Designing a minibinder for a phage RuvC-like resolvase, one mutant at a time

A tryptophan on a surface helix is the most distinctive feature of this site. It offers a broad aromatic face, with a glutamate just before it and a glutamine one helical turn on. Beside it runs a strand with an open edge, where a binder can pair backbone to backbone. The target is a RuvC-like resolvase from Caudoviricetes, the tailed phages, and the binder is a 65-residue minibinder. Every structure and every outcome below is computed, and nothing here has been measured.

Target sequence: MRVLALDPGKMTGWAYFIDGILISCGVIIDGRNGFIEWAKAQMPEHDVLVVESFIVEPSFVGTADASEVIGAAFALSDAPTKREQLRSAKATLVRGDQTKRFNWLRSKGFEGMTHELDAITHALLYYRAVGHKPTYLRYWA

Starting design: QRPRGAYWYSSNMTDAELEQRIRALLARNGMTEADLGNTDGLEPDVREFLEHLVRRLRRRRRARQ

The predicted pose of the binder on its target:
Amino acid sequence: MRVLALDPGKMTGWAYFIDGILISCGVIIDGRNGFIEWAKAQMPEHDVLVVESFIVEPSFVGTADASEVIGAAFALSDAPTKREQLRSAKATLVRGDQTKRFNWLRSKGFEGMTHELDAITHALLYYRAVGHKPTYLRYWA
Amino acid sequence: QRPRGAYWYSSNMTDAELEQRIRALLARNGMTEADLGNTDGLEPDVREFLEHLVRRLRRRRRARQ
């Protein structure tokens, strides 16, 4: 089960897993335009697309880069399964705050900047949510 | 205009590819590697991205020693 996970925004984090093993990860800048260039040239073949959802609050002031990247990702991905996951779901990876989550990820051998680690988080959460036992045993046993 | 491919990073890039990516990003902003100590003229997202690439490359070089 090949999973491509995204942390969308002006700077988009991405993580690519095959059967619960990280193959590659990275970062794309320039919002939707950078994402589209990357997707056309580099997007790996995947069975599942997972993106962090973007919720616009009434008091929101700023650009809609995350929404634009989500839209582009859904349009450009050929994955038969496409999922949005809440930003708040990241807090369920391990007990604690973002610092504890990042330290836990590093203890498992994952490296990257914030956006890469957030994308990795969403991929792992997806594998856990669908009951992928090899991944659960690898990281939570 | 930005060169194609300058605006993304992949963890499986070779050291040579990463070095080339850093140089290309600097050149687009009128800079060279000598300017890495002073990146105040860069847009914030470009600066953060560049700094990540440089840190990643320096860590790789240290791990090879």
């Amino acid at each position: 089960m090949r999973v491509l996970a995204l942390d969308p925004g002006k700077m988009t984090g991405w993580a690519y897993f095959i059967d619960g093993i990280l193959i590659s990860c990275g970062v794309i800048i320039d919002g939707r335009n950078g994402f589209i260039e990357w997707a056309k040239a580099q997007m790996p073949e995947h069975d599942v697309l997972v993106v962090e959802s973007f919720i616009v609050e009434p008091s929101f002031v700023g650009t809609a880069d995350a929404s634009e990247v989500i839209g582009a990702a859904f349009a450009l991905s050929d994955a038969p399964t496409k999922r949005e996951q809440l930003r708040s779901a990241k807090a369920t990876l391990v007990r604690g705050d973002q610092t504890k989550r990042f330290n836990w990820l590093r203890s498992k051998g994952f490296e990257g900047m914030t956006h890469e680690l957030d994308a990795i988080t969403h991929a792992l959460l997806y594998y856990r949510a669908v009951g992928h036992k090899p991944t659960y045993l690898r990281y939570w046993a | 205009q930005r060169p194609r491919g300058a605006y993304w990073y992949s963890s499986n890039m070779t050291d040579a590819e990463l070095e080339q990516r850093i140089r290309a990003l600097l050149a687009r902003n009128g800079m060279t590697e000598a300017d890495l100590g002073n990146t105040d003229g860069l847009e914030p997202d470009v600066r953060e991205f560049l700094e990540h690439l440089v840190r990643r490359l320096r860590r790789r070089r240290r791990a090879r020693q």

That tryptophan is the target's W38, flanked by E37 and Q42. The open strand edge runs through the target's C25, V27 and I29. In the starting design, the binder's Y7, Y9 and S11 make backbone hydrogen bonds to those three residues in reverse order, while W8 covers W38. The binder's second helix lies across the target's M11, V27, I29 and M113, with arginines near E111.

Each mutant below is built from the parent, the best design so far, and is compared with it. A mutant becomes the new parent only if it is predicted to be better.

Mutant 1. The substitutions are R2->A, Y9->Q and S10->I, and together they bring a large predicted loss. In the parent, R2 forms a salt bridge with the target's D30, Y9 rests on G26 and pairs with the backbone of V27, and S10 sits against W14. In the mutant, none of the three new residues has a placement the model is sure of. Swapping an aromatic ring for glutamine on the strand may be part of the cause, but the three edits can't be separated.

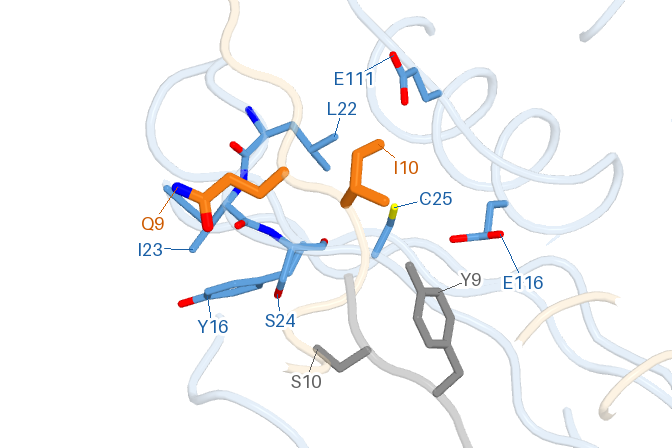
Y9->Q and S10->I beside the target's S24, C25 and E116, with old side chains in gray, new ones in orange and the target's residues in blue. The close-ups each come from a single predicted structure, whose polar contacts are dashed; the text goes by what most predictions agree on, which may be fewer bonds.

Mutant 2. This one combines N12->Q in a loop with E48->D and F49->W on the second helix. The modelled interaction gets weaker. Q12 still touches the target's S24, and W49 keeps V27 and I29 while adding M11. D48, however, loses E48's contacts with M11 and M113, perhaps because its side chain is shorter. The nearby H52 also gives up its hydrogen bond to E116. Y7 picks up contacts with G34 and E37, which evidently do not make up the difference.

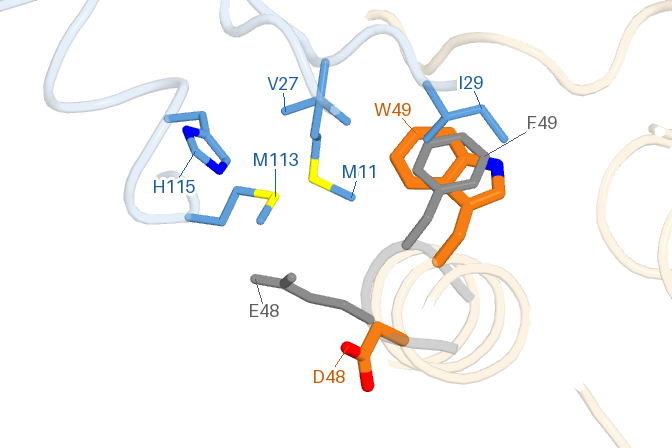
F49->W and E48->D near the target's M11, V27, I29 and M113.

Mutant 3. Y7->V in the first loop comes with R56->W on the second helix, and the result is a predicted loss. V7 keeps the backbone pairing with the target's I29, but its side chain now touches E37 instead of I29 and D30. W56 rests on E111, where R56 had only a glancing contact. R2 lets go of D30, and the binder's R28 takes over that salt bridge. Valine covers less surface than tyrosine, which may account for some of the drop.

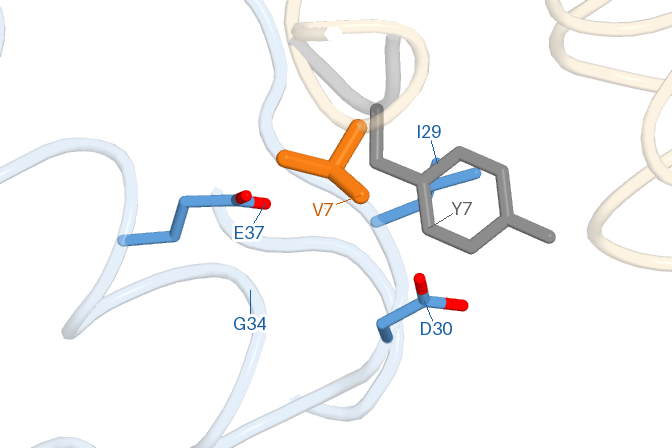
Y7->V beside the target's I29, D30, G34 and E37.

Mutant 4. Here R4->E, S10->R and E48->L are made together, and the modelled interaction weakens. Residue 4 touches nothing on the target before or after. R10 reaches further than S10 did, lying against W14 and S24 and hydrogen bonding to Q42, and Y9 gains contacts with V27 and E116. On the other side of the ledger, L48 loses its hold on M11 and M113. The contacts gained outnumber those lost, so they don't explain the result.

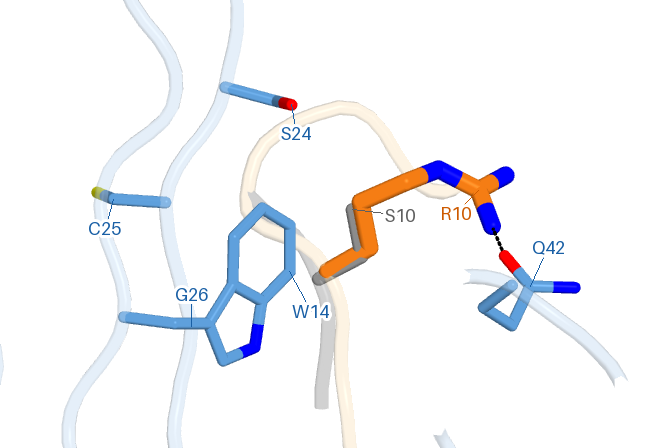
S10->R among the target's W14, S24, C25, G26 and Q42.

Mutant 5. S11->F, at the end of the pairing segment, is joined by F49->I on the second helix. The predicted loss is large. In the parent, S11 bonds to the target's C25 twice, once through its backbone and once through its side chain. F11 has neither bond and lies against L22 and C25 instead. Y7 loses its backbone pairing with I29, and R2 its salt bridge with D30. I49 still touches V27, and M11 as well. Phenylalanine has no hydroxyl to replace serine's side-chain bond, a likely contributor.

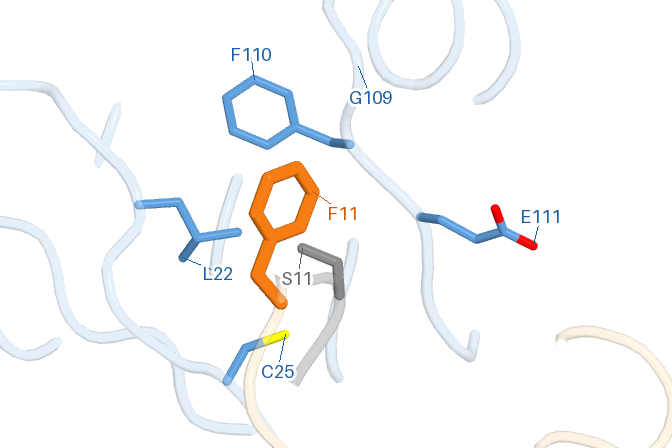
S11->F near the target's L22, C25, G109, F110 and E111.

Mutant 6. With S10->F on the strand and E48->V on the helix, the model again predicts a large loss. F10 seems well placed, touching the target's W14, W38 and Q42 where S10 touched only W14. V48 makes just faint contact with M11 and M113, while Y7 leaves D30 and Y9 leaves G26. The extra aromatic contact does not bring a predicted benefit, and the contacts alone don't say why the drop is so big.

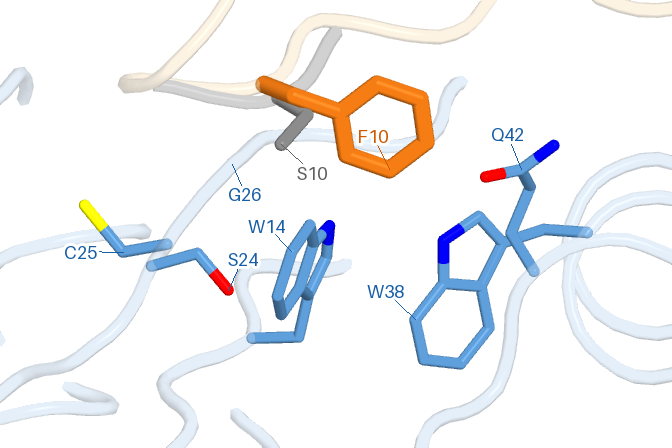
S10->F beside the target's W14, W38 and Q42.

Mutant 7. A single substitution, D45->I on the second helix, gives a predicted gain and becomes the new parent. D45 touched only the target's K10. I45 keeps that contact and adds M11, which probably suits a greasy side chain better than a charged one. R56 now forms a salt bridge with E111, though R2 loses its own with D30 in this model. Since nothing else changed, the gain belongs to this position.

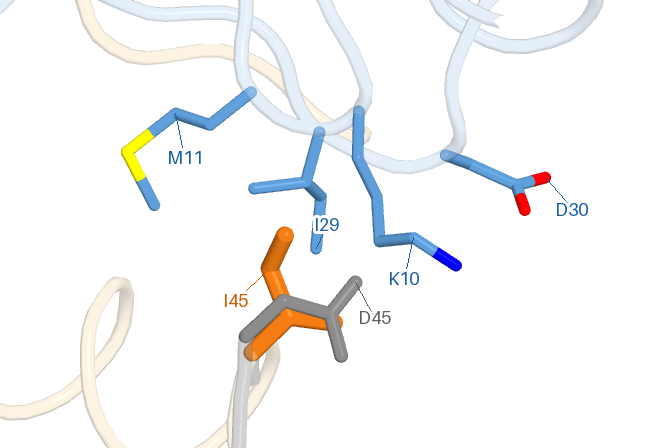
D45->I near the target's K10, M11, I29 and D30.

Mutant 8. N12->K and F49->Q are added to the D45->I parent, and a large predicted loss follows. N12 had rested on the target's S24, and F49 on V27 and I29. The model can place neither replacement with any assurance. A polar glutamine is a poor match for a valine and an isoleucine, which may matter here, though the lysine could share the blame.

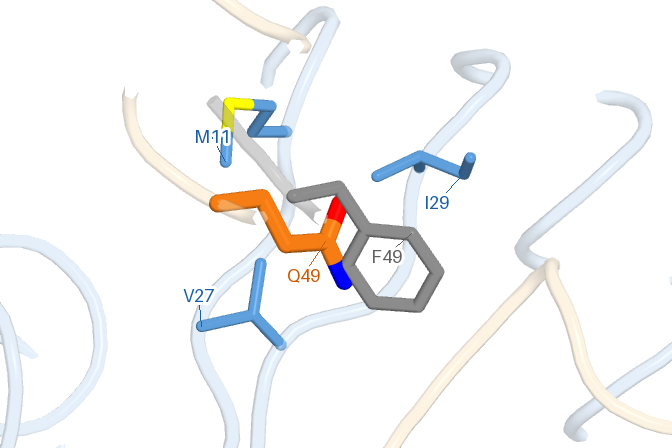
F49->Q beside the target's M11, V27 and I29.

Mutant 9. Three substitutions, S10->R, F49->L and H52->D, leave the modelled interaction much weaker. The parent's H52, on the second helix, touches M113 and hydrogen bonds to E116 of the target. None of the three new side chains has a dependable position. An aspartate facing E116 would set two negative charges near each other, a plausible part of the problem, but no edit is isolated.

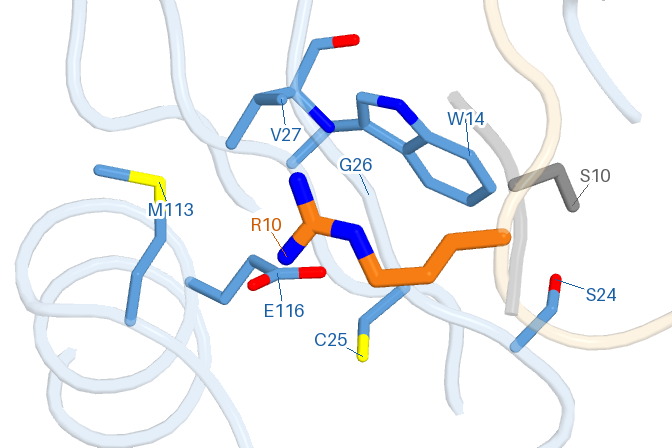
S10->R among the target's W14, S24, C25, G26 and E116.

Mutant 10. S11->A is paired with V46->L on the second helix, for another large predicted loss. Alanine is close to serine in size but lacks the hydroxyl, so it can't make the side-chain bond to the backbone of the target's C25. That is a reasonable suspect. V46 had only a slight contact with I29, and the model is unsure where either new residue goes.

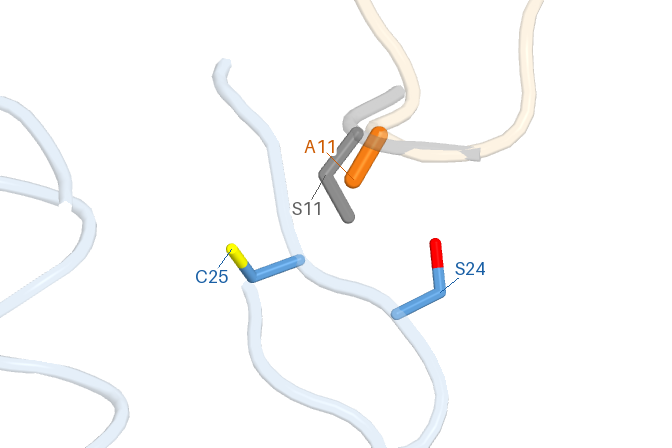
S11->A beside the target's S24 and C25.

Mutant 11. Q20->E on the first helix, G41->S in a loop and H52->Y on the second helix arrive together, and they yield a predicted gain. All three are carried into the new parent. Residues 20 and 41 touch no part of the target, before or after. Y52 keeps H52's contact with M113 and its hydrogen bond to E116, then adds contacts with V27 and E116 and a side-chain bond to the backbone of M113. Tyrosine's larger ring and its hydroxyl probably help, although the other two edits could contribute indirectly.

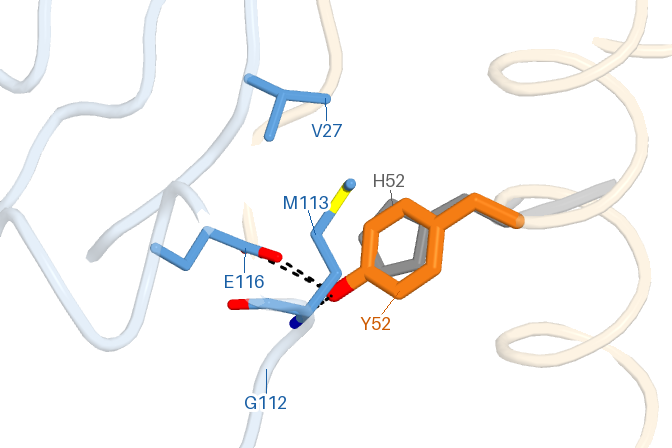
H52->Y near the target's V27, G112, M113 and E116.

Mutant 12. W8->L and S11->M both fall on the pairing segment, and the predicted loss is large. W8 spreads over the target's I28, E37, W38, A41 and Q42, and S11 holds C25. Neither replacement settles into a position the model trusts. Leucine has no aromatic ring to set against W38, which may be one reason, but the change at S11 is just as much a candidate.

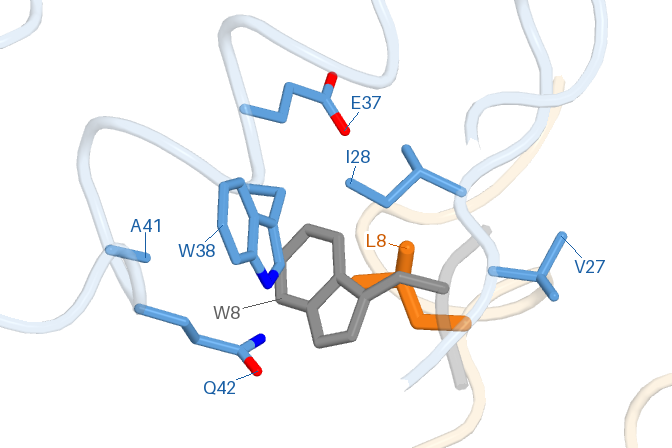
W8->L beside the target's I28, E37, W38, A41 and Q42.

Mutant 13. R2->Y, Y7->R and R59->I rearrange the charges, with practically no change in the predicted outcome, so the parent stays. Y2 loses the salt bridge to the target's D30, and I59 loses the one to E111. R7 keeps the backbone pairing with I29 and forms salt bridges with both D30 and E37. A positive side chain suits those two acids, and that may offset what is lost elsewhere.

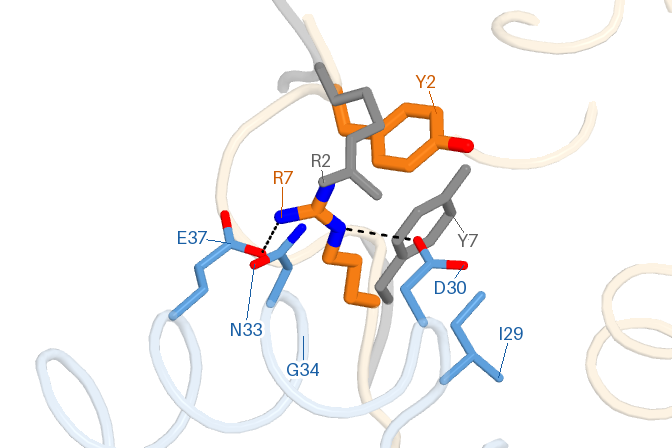
Y7->R and R2->Y near the target's I29, D30, G34 and E37.

Mutant 14. N12->D stands alone here, and the predicted interaction is essentially unchanged. The parent is kept. D12 rests on the target's S24 just as N12 did. The two side chains are nearly the same size, and the added negative charge seems to matter little at this spot.

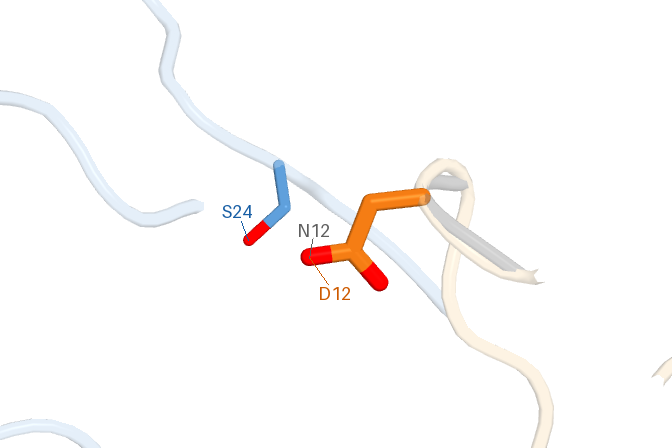
N12->D beside the target's S24.

Mutant 15. Y9->S, on the strand and on its own, produces a predicted loss. S9 keeps the backbone pairing with the target's V27, and adds a side-chain bond to V27's backbone and a backbone bond to W14. What disappears is the tyrosine's contact with G26. Further off, Y52 loses its bond to M113, and R56 and R59 lose their salt bridges with E111. More hydrogen bonds at position 9 do not compensate, which suggests that the bulk of the ring counts.

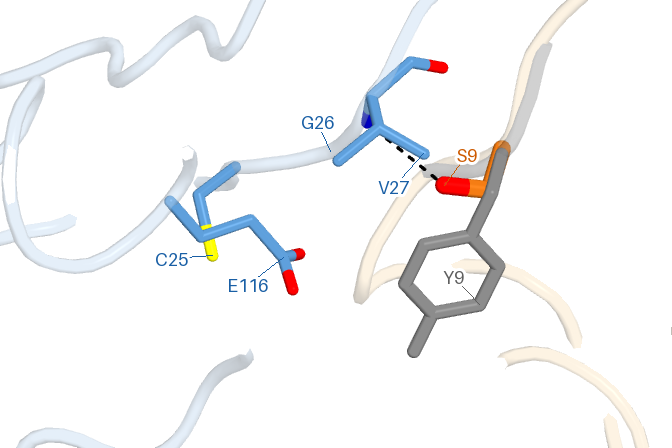
Y9->S among the target's C25, G26, V27 and E116.

Mutant 16. The trio S11->P, I45->E and R59->K weakens the modelled interaction by a large margin. In the parent, I45 lies against the target's K10, M11 and I29, and R59 pairs with E111. All three replacements lack a clear position in the model. Proline, like the other residues tried at position 11, has no hydroxyl to replace serine's bond to C25. That is one possible cause among three.

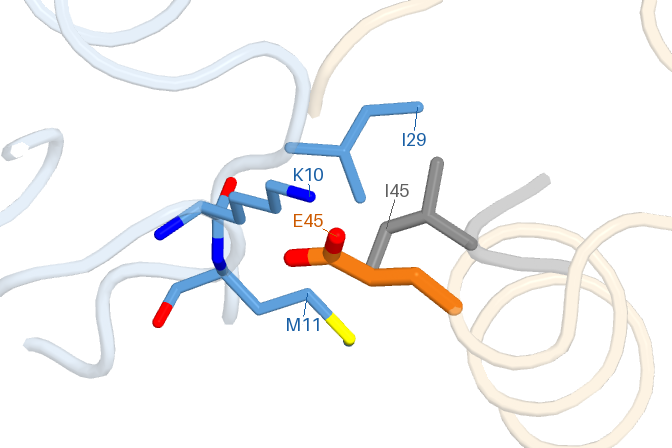
I45->E beside the target's K10, M11 and I29.

Mutant 17. R2->L, Y52->L and R56->E go in together and give a predicted loss. L52 still touches the target's V27 and M113, but both of Y52's hydrogen bonds are gone, along with its contact with E116. L2 and E56 touch nothing steadily, so the salt bridges to D30 and E111 vanish too. Leucine can't form side-chain hydrogen bonds, which probably accounts for part of the drop.

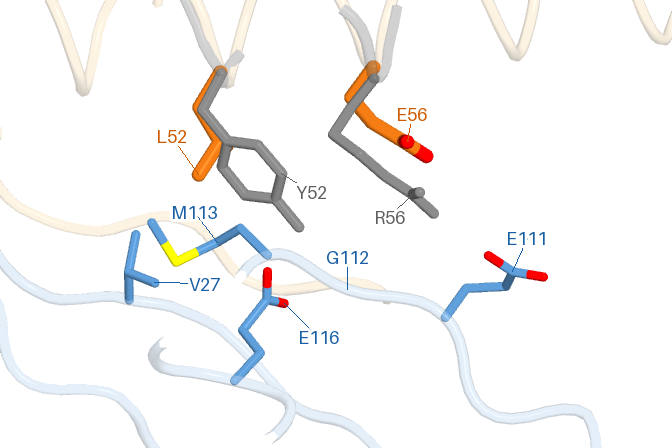
Y52->L and R56->E near the target's V27, E111, M113 and E116.

Mutant 18. A6->L in the first loop and W8->F on the strand together bring a predicted gain, and both enter the new parent. Residue 6 makes no contact with the target in either version. F8 keeps W8's contacts with I28, E37, W38 and Q42 and gives up only A41, while its neighbor Y9 adds V27. The smaller ring may fit this surface more comfortably, but the contacts don't settle it, and A6->L can't be ruled out as a contributor.

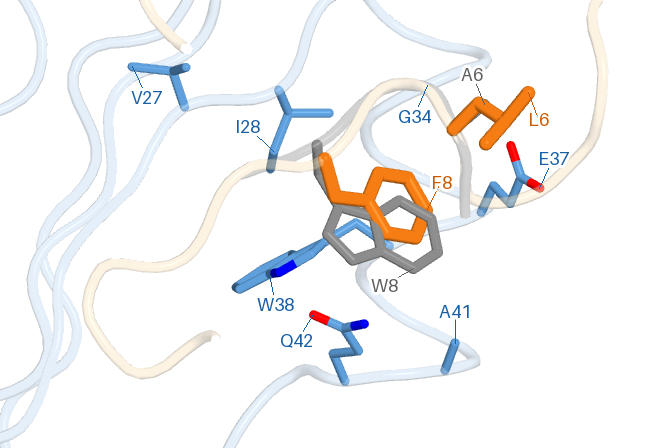
W8->F and A6->L near the target's I28, E37, W38, A41 and Q42.

Mutant 19. Y9->K is tested alone, and the predicted loss is large. The parent's Y9 rests on the target's G26 and V27 and pairs with V27's backbone. K9 has no reliable placement at all. A charged, flexible side chain is probably a poor substitute for an aromatic ring over glycine and valine.

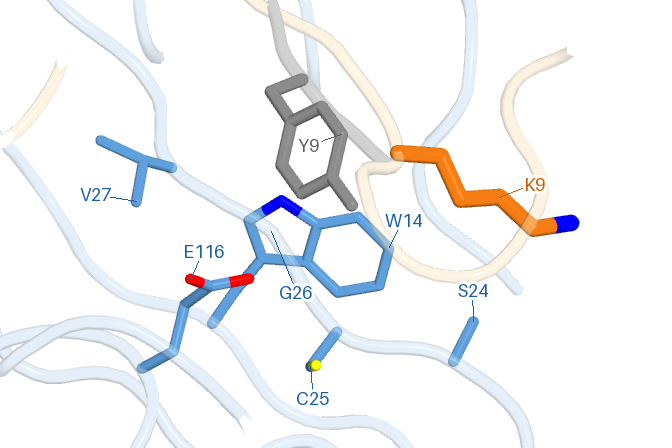
Y9->K among the target's W14, C25, G26, V27 and E116.

The best design overall is therefore mutant 18, which carries A6->L, W8->F, Q20->E, G41->S, D45->I and H52->Y. Its predicted gain over the starting design is large.

Final design: QRPRGLYFYSSNMTDAELEERIRALLARNGMTEADLGNTDSLEPIVREFLEYLVRRLRRRRRARQ

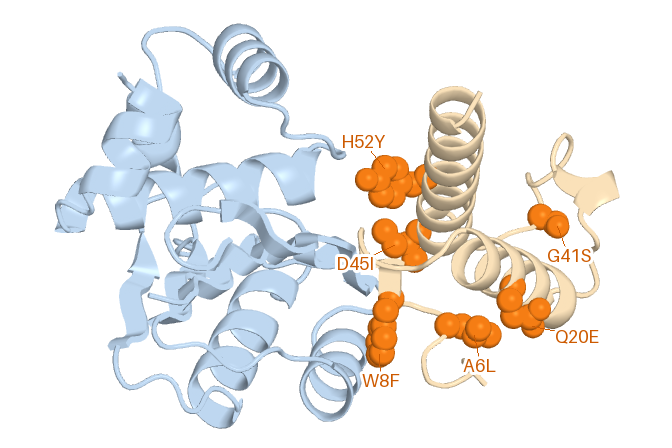
The whole final complex, with the target in pale blue, the binder in pale orange and the side chains that differ from the start as orange spheres.

What this target wants from a binder

The predictions favor a binder segment that pairs with the target's open strand edge at C25, V27 and I29 and carries the right side chains along it. Position 9 gives the clearest lesson: tyrosine is favored over G26 and V27, since serine and lysine, each tested alone, are both predicted to be worse. Position 8 appears to want an aromatic ring against W38. Phenylalanine is in the best design and leucine in a much weaker one, though each came with another edit. At position 11, serine is the safe choice for its two bonds to C25. Phenylalanine, alanine, methionine and proline all appear in mutants with large predicted losses, but never alone. Position 10 is best left as a small serine, with the same caveat, and position 12 accepts either asparagine or aspartate.

On the second helix, position 45 favors a greasy side chain near M11, as isoleucine shows on its own. Position 49 seems to want phenylalanine against V27 and I29, since tryptophan, isoleucine, leucine and glutamine all sit in weaker mutants, always with company. Tyrosine looks well suited to position 52, where it can both touch M113 and hydrogen bond to E116. Glutamate at position 48 is worth keeping, if only because every mutant that changes it is predicted to be worse.

Positive charge makes sense near D30, E37 and E111, but no single salt bridge looks essential: R2's comes and goes between models, and mutant 13 holds level after trading two of them for new ones at position 7. The things to avoid are a lost ring at position 9, a lost hydroxyl at position 11 and, more tentatively, negative charge facing E111 or E116. Extra contacts are not a goal in themselves, since several mutants gain them and are still predicted to bind less well.